The target is a putative NTP binding protein from Gammaproteobacteria that contains a STAS domain, and the binder is a nanobody, numbered sequentially along its chain.

Target sequence: MSGLNIIDKGAGHYLVEGDLTFATIDKQTVKSLSFLTAYKEITLDLGQVRNTDSAGLALMIEWIKYCRAKRTLLRFSNVPKQLLSMARLSGFDQDAHFAVHLG

Starting nanobody: QVQLQESGGGLVQAGGSLRLSCAASGSTFNIAVMGWYRQAPGKQRELVAHSIPPSIRIYADSVKGRFTISRDNAKNTVYLQMNSLKPEDTAVYYCNAIRLGRGGEEYPYWGQGTQVTVSS

Modelled complex:
Amino acid sequence: MSGLNIIDKGAGHYLVEGDLTFATIDKQTVKSLSFLTAYKEITLDLGQVRNTDSAGLALMIEWIKYCRAKRTLLRFSNVPKQLLSMARLSGFDQDAHFAVHLG
Amino acid sequence: QVQLQESGGGLVQAGGSLRLSCAASGSTFNIAVMGWYRQAPGKQRELVAHSIPPSIRIYADSVKGRFTISRDNAKNTVYLQMNSLKPEDTAVYYCNAIRLGRGGEEYPYWGQGTQVTVSS
């Protein structure tokens, strides 16, 4: 099924499955971020993301901005190489959320 | 300004299915997130599922693969299809909606709850 599922595994660990793309993300998506305040520390595991594009990177940036404003510690794990490449090309290669994966 | 009405709760045997519905009325054009929480006796209220348009869904791990959230935009209604029910799913299920204000403020709304009881 197309779409994106986010599974709350408990203790701040979320599994992100499916498509992180223009097809699953719109203006309302970037405004609906309160799930990121359910825990003091959050890890978003992107290992089951099948497809992604620049909308996916934009949403990750919005997640980072929101968590910073709410003082929630946010980490990504298993970030697809395509997203890391886009982050580098877009000038985010020195941002800690991406830099740990670019080694 | 948003009223939420749940329905579809009841008693079911383990392995059975139920479909919960929650209809929103009032100022519904600004509702961004709809979903379900549950609370069992003696436990904290916990997220079951949220629907975030256009196609993002959040699920608790305990219900992944058994429960499906869906939304009928024409009716301002969210559904929770609950399959393969277990006694541990017994709880009061609360509809939740988040309305966005013009300045981006998030206003949560809650239904009164519907009892789901799963017998063994």

All structures and binding effects described here come from computer modelling, and none is measured.

The starting nanobody lays its CDR2 alongside a target strand, with Ser55, Arg57, Tyr59 and framework Asp61 hydrogen bonding, backbone to backbone, with target Leu4, Ile6 and Asp8. Binder Ile56 and Ile58 rest on a largely hydrophobic surface that includes target Leu4, Ile6 and Phe35, while binder Ile52, Pro53 and Pro54 meet the loop and helix between target Thr24 and Ser32. Framework Asp61 and Lys64 form salt bridges with target Lys9 and Glu17, and CDR3 reaches target Lys31 and Ser34.

Every mutation is in the nanobody. Each mutant is built from and compared with the template, the best design so far, which is initially the starting design.

Problem. What does Tyr59Thr do in CDR2?

Solution. Predicted affinity decreases sharply, and no reliable pose emerges. Tyr59 lies against target Ile7 and pairs its backbone with Ile6 and Asp8. Threonine offers the same backbone groups and generally suits strands, so the loss probably reflects the missing bulk of the ring.

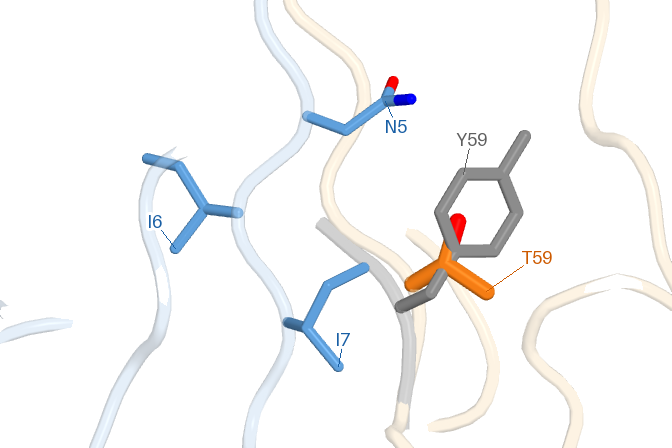
Tyr59Thr laid onto the template's pose by target Asn5, Ile6 and Ile7, with the old side chain gray, the new one orange and target residues blue. Throughout, dashed lines are the polar contacts of just the one model drawn; some don't hold up in repeat predictions, and the text doesn't count them.

Problem. How does Ser55Gly, in CDR2, compare with the template?

Solution. It comes out ahead in the prediction and becomes the template. Glycine gives up serine's side-chain contact with target Thr24 but keeps the backbone hydrogen bond to Leu4. It may let the loop turn more easily where it meets the target strand.

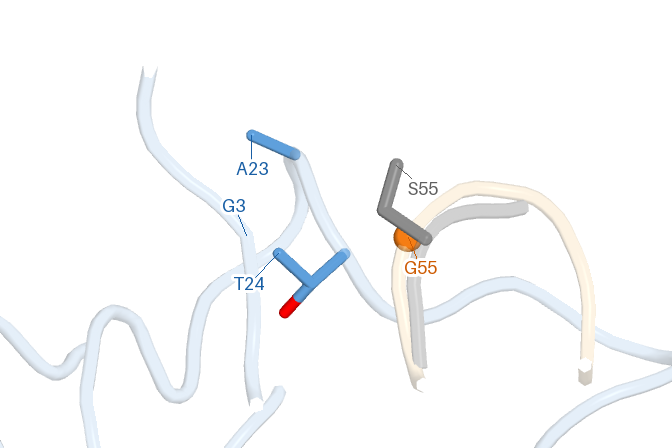
Ser55Gly beside target Gly3, Ala23 and Thr24.

Problem. What follows from Pro54Val in CDR2 with Leu100Phe in CDR3?

Solution. The mutant falls far behind in the prediction, with no dependable placement on the target. In the template, Pro54 nestles against target Thr24, Ile25 and Asp26, and Leu100 meets Lys31. Valine could loosen the turn or phenylalanine could crowd the helix, but their effects cannot be separated.

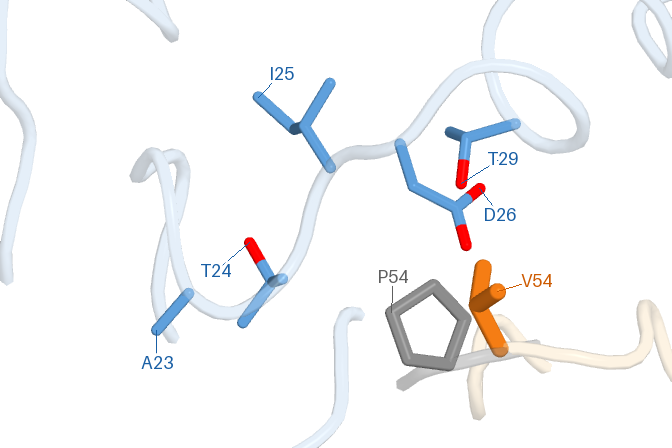
Pro54Val near target Thr24, Ile25, Asp26 and Thr29.

Problem. What does Tyr59Thr do now that the template carries Gly55?

Solution. Predicted affinity again decreases steeply, and the pose is uncertain. Glycine at the turn does not appear to make up for removing the ring that covers target Ile7.

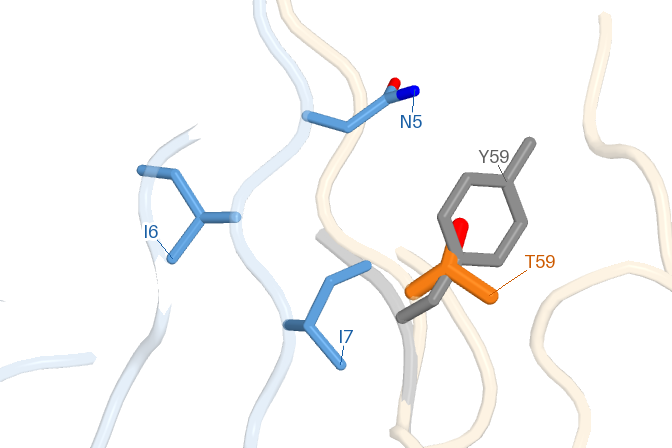
Tyr59Thr placed on the template's pose next to target Asn5, Ile6 and Ile7.

Problem. How does Ala32Ile in CDR1 fare with Ile98Val in CDR3?

Solution. The prediction is about level, so the template stays. Binder Ile32 rests against target Gln28, which alanine only grazes. Val98 loses isoleucine's faint contact with target Ser34, and binder Glu106 also stops leaning on that serine. The gain and losses may cancel, or each may matter little.

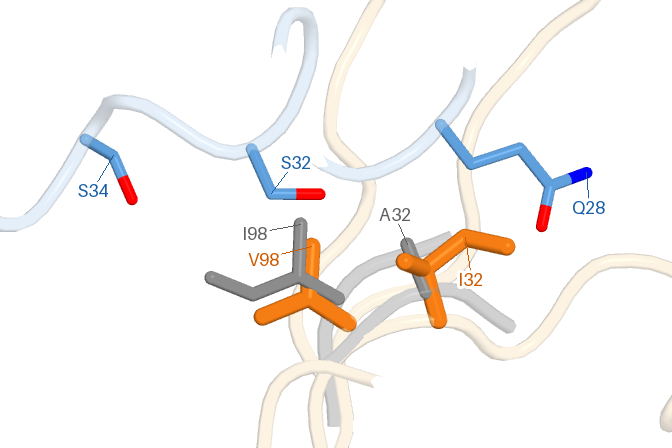
Ala32Ile and Ile98Val with target Gln28, Ser32 and Ser34.

Problem. What happens with Gly55Ser and Ile58Leu, both in CDR2?

Solution. Predicted affinity decreases greatly, and the nanobody sits differently. Ser55 lacks the bond to target Leu4 and just brushes target Ala58. Binder Leu58 leaves target Ile6 and Phe35 to skim Leu89, Ser90 and Gly91. Since the starting design holds the original pose with Ser55, leucine is the likely cause, perhaps because its branching fits the strand less well.

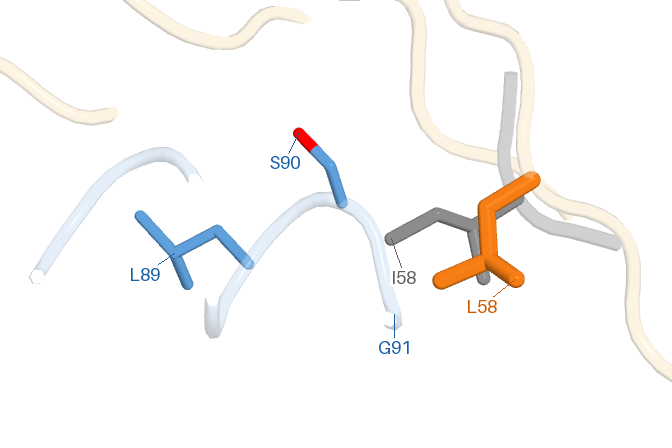
Ile58Leu near target Leu89, Ser90 and Gly91, with the earlier binder laid onto the mutant's pose.

Problem. What is the effect of Gly55Tyr in CDR2?

Solution. It comes out far behind in the prediction and has no trustworthy pose. Gly55 bonds to target Leu4 through its backbone alone. Tyrosine may restrict the turn or crowd the neighbouring target loop, disturbing that pairing.

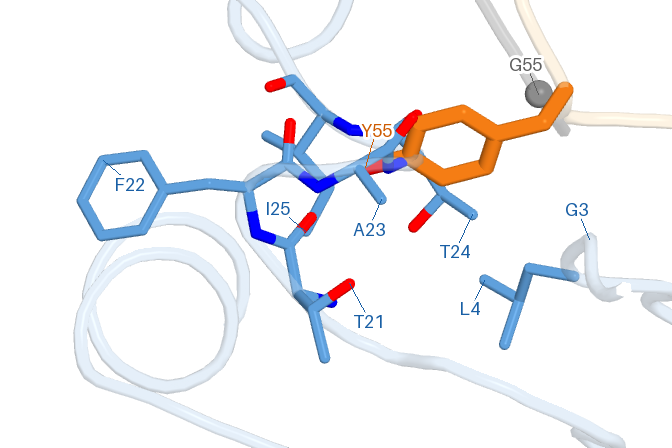
Gly55Tyr laid onto the template's pose near target Gly3, Leu4, Ala23 and Thr24.

Problem. What do Phe29Ser and Asn30Asp do in CDR1?

Solution. Predicted affinity increases, and both mutations enter the template. Neither phenylalanine nor serine at binder position 29 holds a lasting target contact, and Asp30 drops asparagine's marginal touch on target Gln28. These contacts do not explain the gain, which could be an indirect effect of either mutation on loop shape.

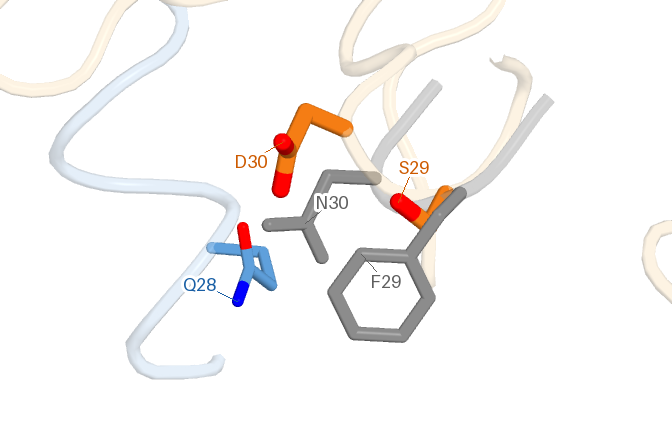
Asn30Asp and Phe29Ser with target Gln28.

Problem. How does the CDR2 pair Pro53Asn and Gly55Trp fare?

Solution. Predicted affinity decreases by a wide margin. Asn53 still hydrogen bonds to target Thr29. Trp55 keeps the backbone bond to target Leu4 and leans on Thr24, but lacks the backbone bond to Thr24 that Gly55 makes in this template. Binder Ile52 also loses target Thr29, and Pro54 loses Thr24 and Ile25, suggesting that one or both mutations unseat the turn.

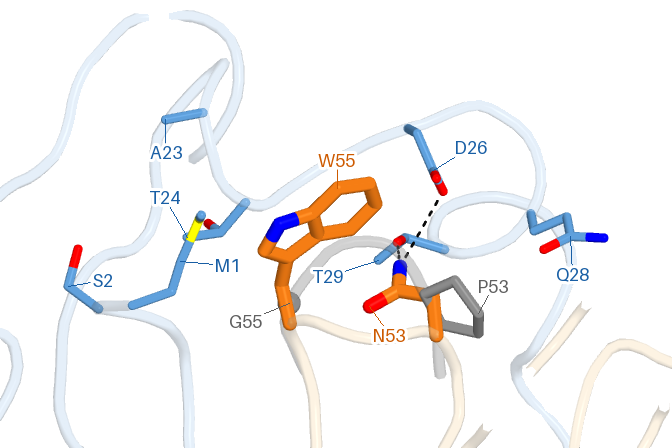
Gly55Trp and Pro53Asn near target Ser2, Thr24, Asp26 and Thr29.

Problem. What comes of combining Ile52Val and Gly55Tyr in CDR2?

Solution. This mutant lands far behind in the prediction. The shorter Val52 hardly reaches target Thr29 and Ser32, where isoleucine rests, and Tyr55 retains the backbone bond to Leu4 but loses the one to Thr24. Tyrosine alone is costly in an earlier template, so valine's share is unclear.

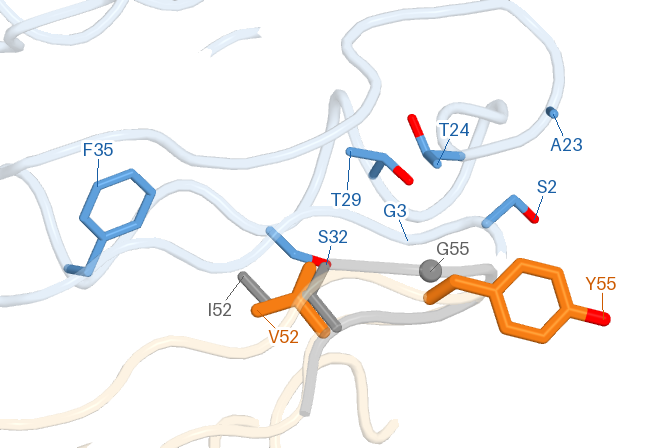
Gly55Tyr and Ile52Val among target Gly3, Thr24, Thr29 and Ser32.

Problem. What do Arg57Asn and Tyr59Met do along the CDR2 strand?

Solution. Predicted affinity decreases. Asn57 preserves the backbone bonds to target Leu4 and Ile6, while Met59 preserves those to Ile6 and Asp8 and still covers Ile7. The contacts therefore leave the decline unexplained. The loss is milder than with Tyr59Thr, so a long hydrophobic side chain may partly stand in for the ring.

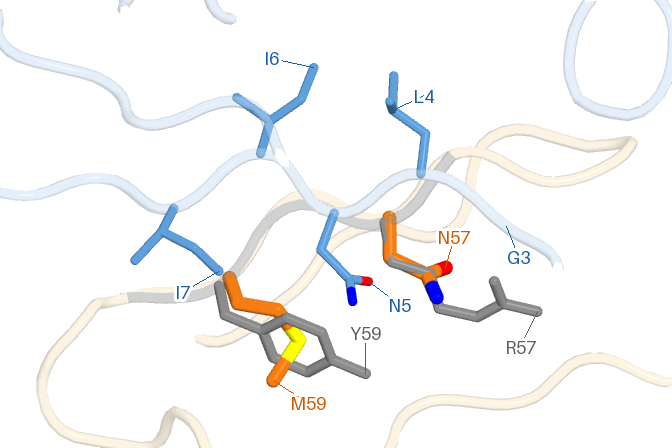
Tyr59Met and Arg57Asn along target Leu4, Asn5, Ile6 and Ile7.

Problem. How does Ile52Thr in CDR2 fare with Ile98Tyr in CDR3?

Solution. The pair trails far behind in the prediction, without a settled pose. Ile52 sits against target Thr29 and Ser32, whereas Ile98 only grazes Ser34. Threonine may be too short and polar to fill its place, or tyrosine too bulky, and either could account for the result.

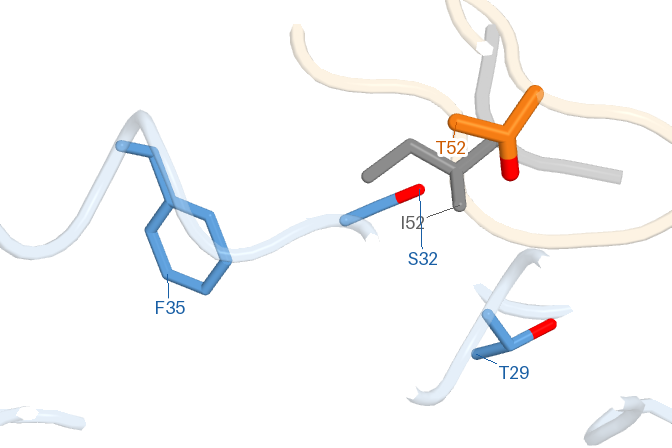
Ile52Thr near target Thr29, Ser32 and Phe35.

Problem. What does Ile56Asp do in CDR2?

Solution. Predicted affinity decreases sharply, and the model finds no convincing pose. Ile56 tucks among target Leu4, Ile6, Thr24 and Thr29. Aspartate would remove hydrophobic contact and bury a charge with no countercharge among those residues, a likely reason for the loss.

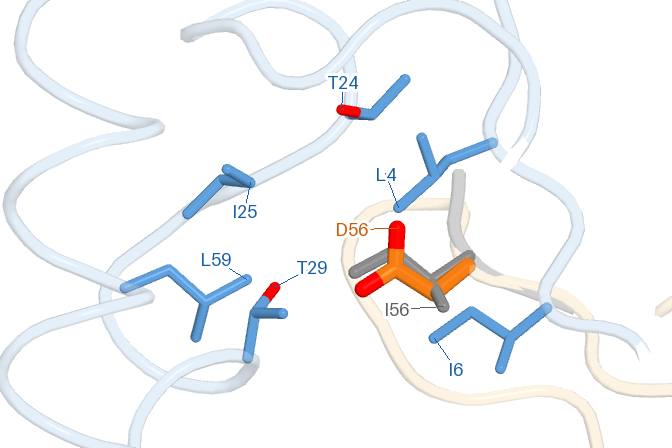
Ile56Asp laid onto the template's pose among target Leu4, Ile6, Thr24 and Thr29.

Problem. What follows from Ile98Asn and Glu105Gly in CDR3?

Solution. The mutant comes out ahead in the prediction, and both mutations are carried forward. Asn98 hydrogen bonds to target Ser34, which isoleucine scarcely reaches, so an amide seems to suit this polar spot. Position 105 has no persistent target contact before or after. Binder Pro53 and Leu100 also gain contact with target Gln28, and Glu106 with Ser32. Glycine may help CDR3 settle, so the credit cannot go to asparagine alone.

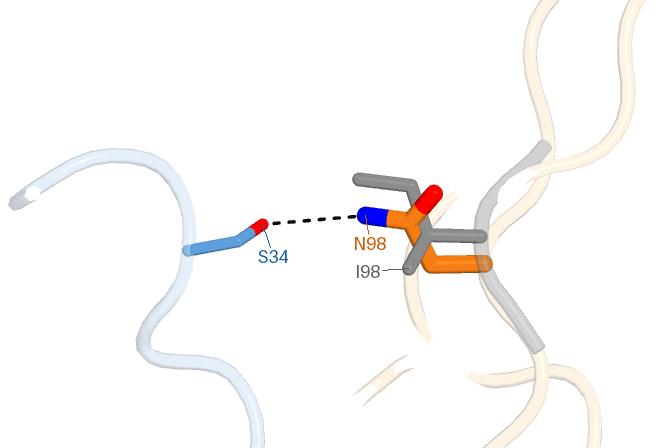
Ile98Asn beside target Ser34.

Problem. What happens when Pro54Ser joins Ile58Leu in CDR2?

Solution. Predicted affinity decreases heavily, and the pose becomes unreliable. The mutations replace both the rigid ring against target Thr24, Ile25 and Asp26 and the isoleucine against Ile6 and Phe35. Leucine is already suspect here, so serine's own cost remains unknown.

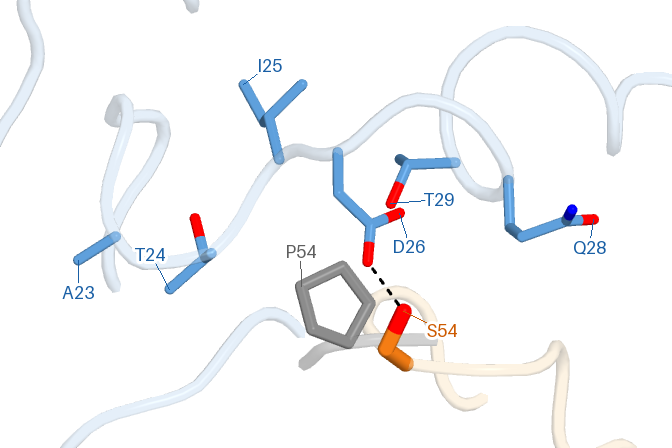
Pro54Ser near target Thr24, Ile25, Asp26 and Thr29.

Problem. How do Ile52Val and Ile58Val fare together in CDR2?

Solution. They come out far behind in the prediction. Val52 still meets target Thr29, and Val58 still meets Ile6 and Phe35. Elsewhere, binder Pro53 and Leu100 lose target Gln28, and Glu106 loses Ser32. Shortening one or both side chains may shift how the nanobody sits against the helix.

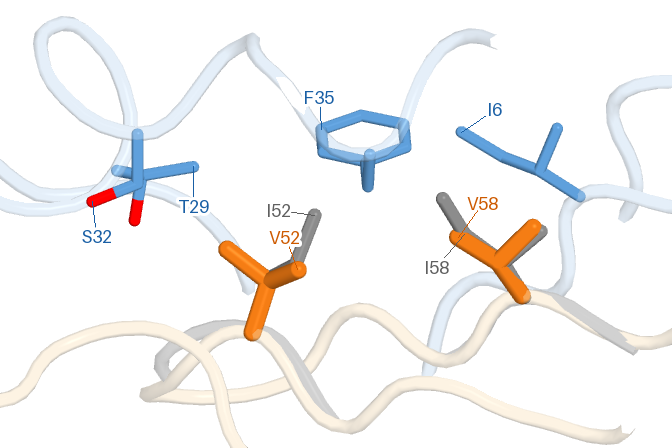
Ile52Val and Ile58Val with target Ile6, Thr29, Ser32 and Phe35.

Problem. What is the effect of Ile58Asp in CDR2?

Solution. Predicted affinity decreases steeply, leaving no credible pose. Ile58 covers target Ile6 and Phe35, nonpolar partners that offer little to a carboxylate stripped of its water. Aspartate also favors strands less than isoleucine does, which may add to the cost.

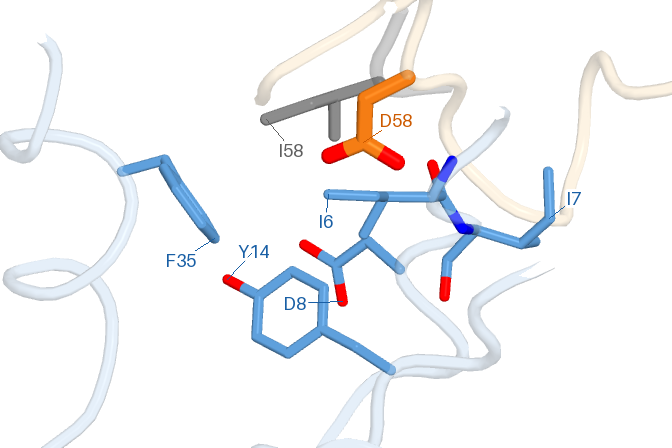
Ile58Asp placed on the template's pose near target Ile6, Asp8, Tyr14 and Phe35.

Problem. What do Gly55Lys and Ile58Phe do in CDR2?

Solution. The mutant ends up far behind in the prediction. Lys55 adds a hydrogen bond to target Ser2 and keeps the backbone bond to Leu4, but trades the one to Thr24 for simple contact. Phe58 still lies on target Ile6 and Phe35. Binder Pro53 loses target Gln28, and Glu106 loses its bond to the Leu33 backbone, so added bulk at either position may displace the neighbouring loops.

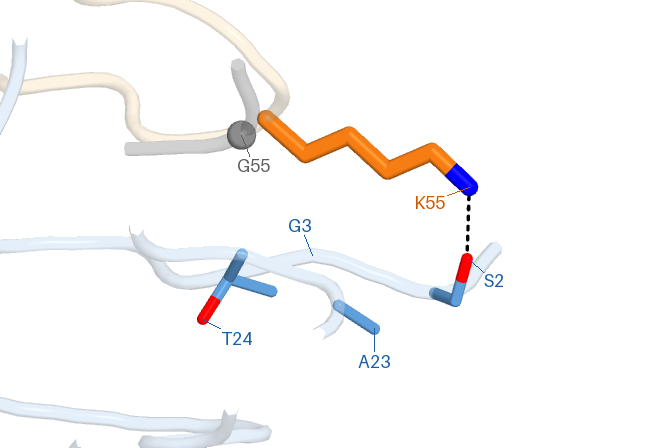
Gly55Lys near target Ser2, Gly3, Ala23 and Thr24.

Problem. How does Pro53Arg, in CDR2, compare with the template?

Solution. Predicted affinity decreases. Arg53 keeps the backbone hydrogen bond to target Thr29 and hydrogen bonds to Gln28, against which proline simply rests. The new bond may not repay the loss of proline's rigidity, a reading that also fits the mutant containing Pro53Asn.

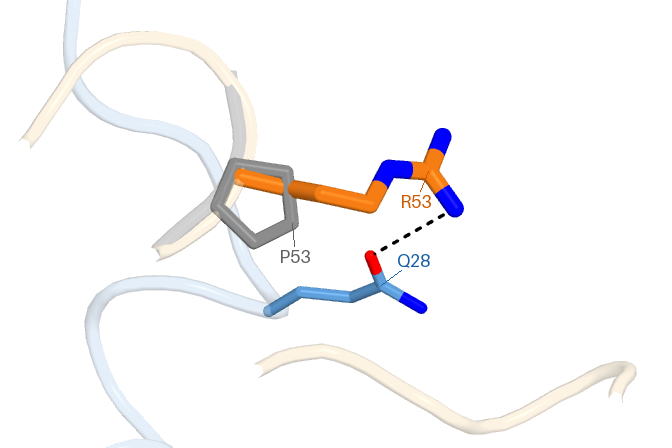
Pro53Arg beside target Gln28.

The best design overall carries Phe29Ser, Asn30Asp, Ser55Gly, Ile98Asn and Glu105Gly. It comes out far ahead of the start in the prediction, with a confidently modelled interface.

Final nanobody: QVQLQESGGGLVQAGGSLRLSCAASGSTSDIAVMGWYRQAPGKQRELVAHSIPPGIRIYADSVKGRFTISRDNAKNTVYLQMNSLKPEDTAVYYCNANRLGRGGGEYPYWGQGTQVTVSS

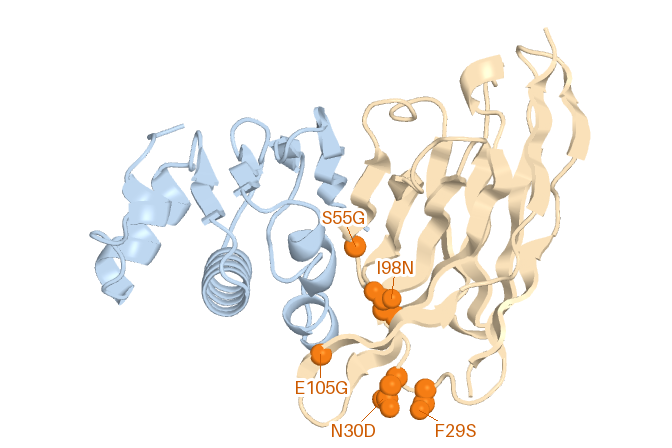
The whole final complex, with the target pale blue, the binder pale orange and the side chains that differ from the start as orange spheres.

Against this target, the predictions favor a CDR2 strand that pairs with the backbone of target Leu4, Ile6 and Asp8. Binder Ile56 and Ile58 supply branched hydrophobic side chains for the surface of target Leu4, Ile6 and Phe35, and binder Tyr59 supplies a large ring over target Ile7. Ahead of that strand, the preferred turn has Ile52 against target Thr29, prolines at 53 and 54, and glycine at 55, although the evidence for Ile52 and Pro54 comes only from paired mutations.

Around this core, the favored design is more polar. Binder Asn98 and Glu106 hydrogen bond to target Ser34, while Leu100 rests on target Gln28 and Lys31. Framework Asp61 and Lys64 keep their salt bridges to target Lys9 and Glu17, though no mutant tests them. Binder Ser29, Asp30 and Gly105 are favored as parts of pairs and make no lasting target contact.

The predictions argue against aspartate at binder positions 56 and 58, threonine at 59, bulky side chains at 55 and arginine at 53. Even conservative replacements of Ile52 or Ile58 appear only in mutants that fall far behind, and a new hydrogen bond is no assurance of higher predicted affinity when it comes with a change to the CDR2 turn.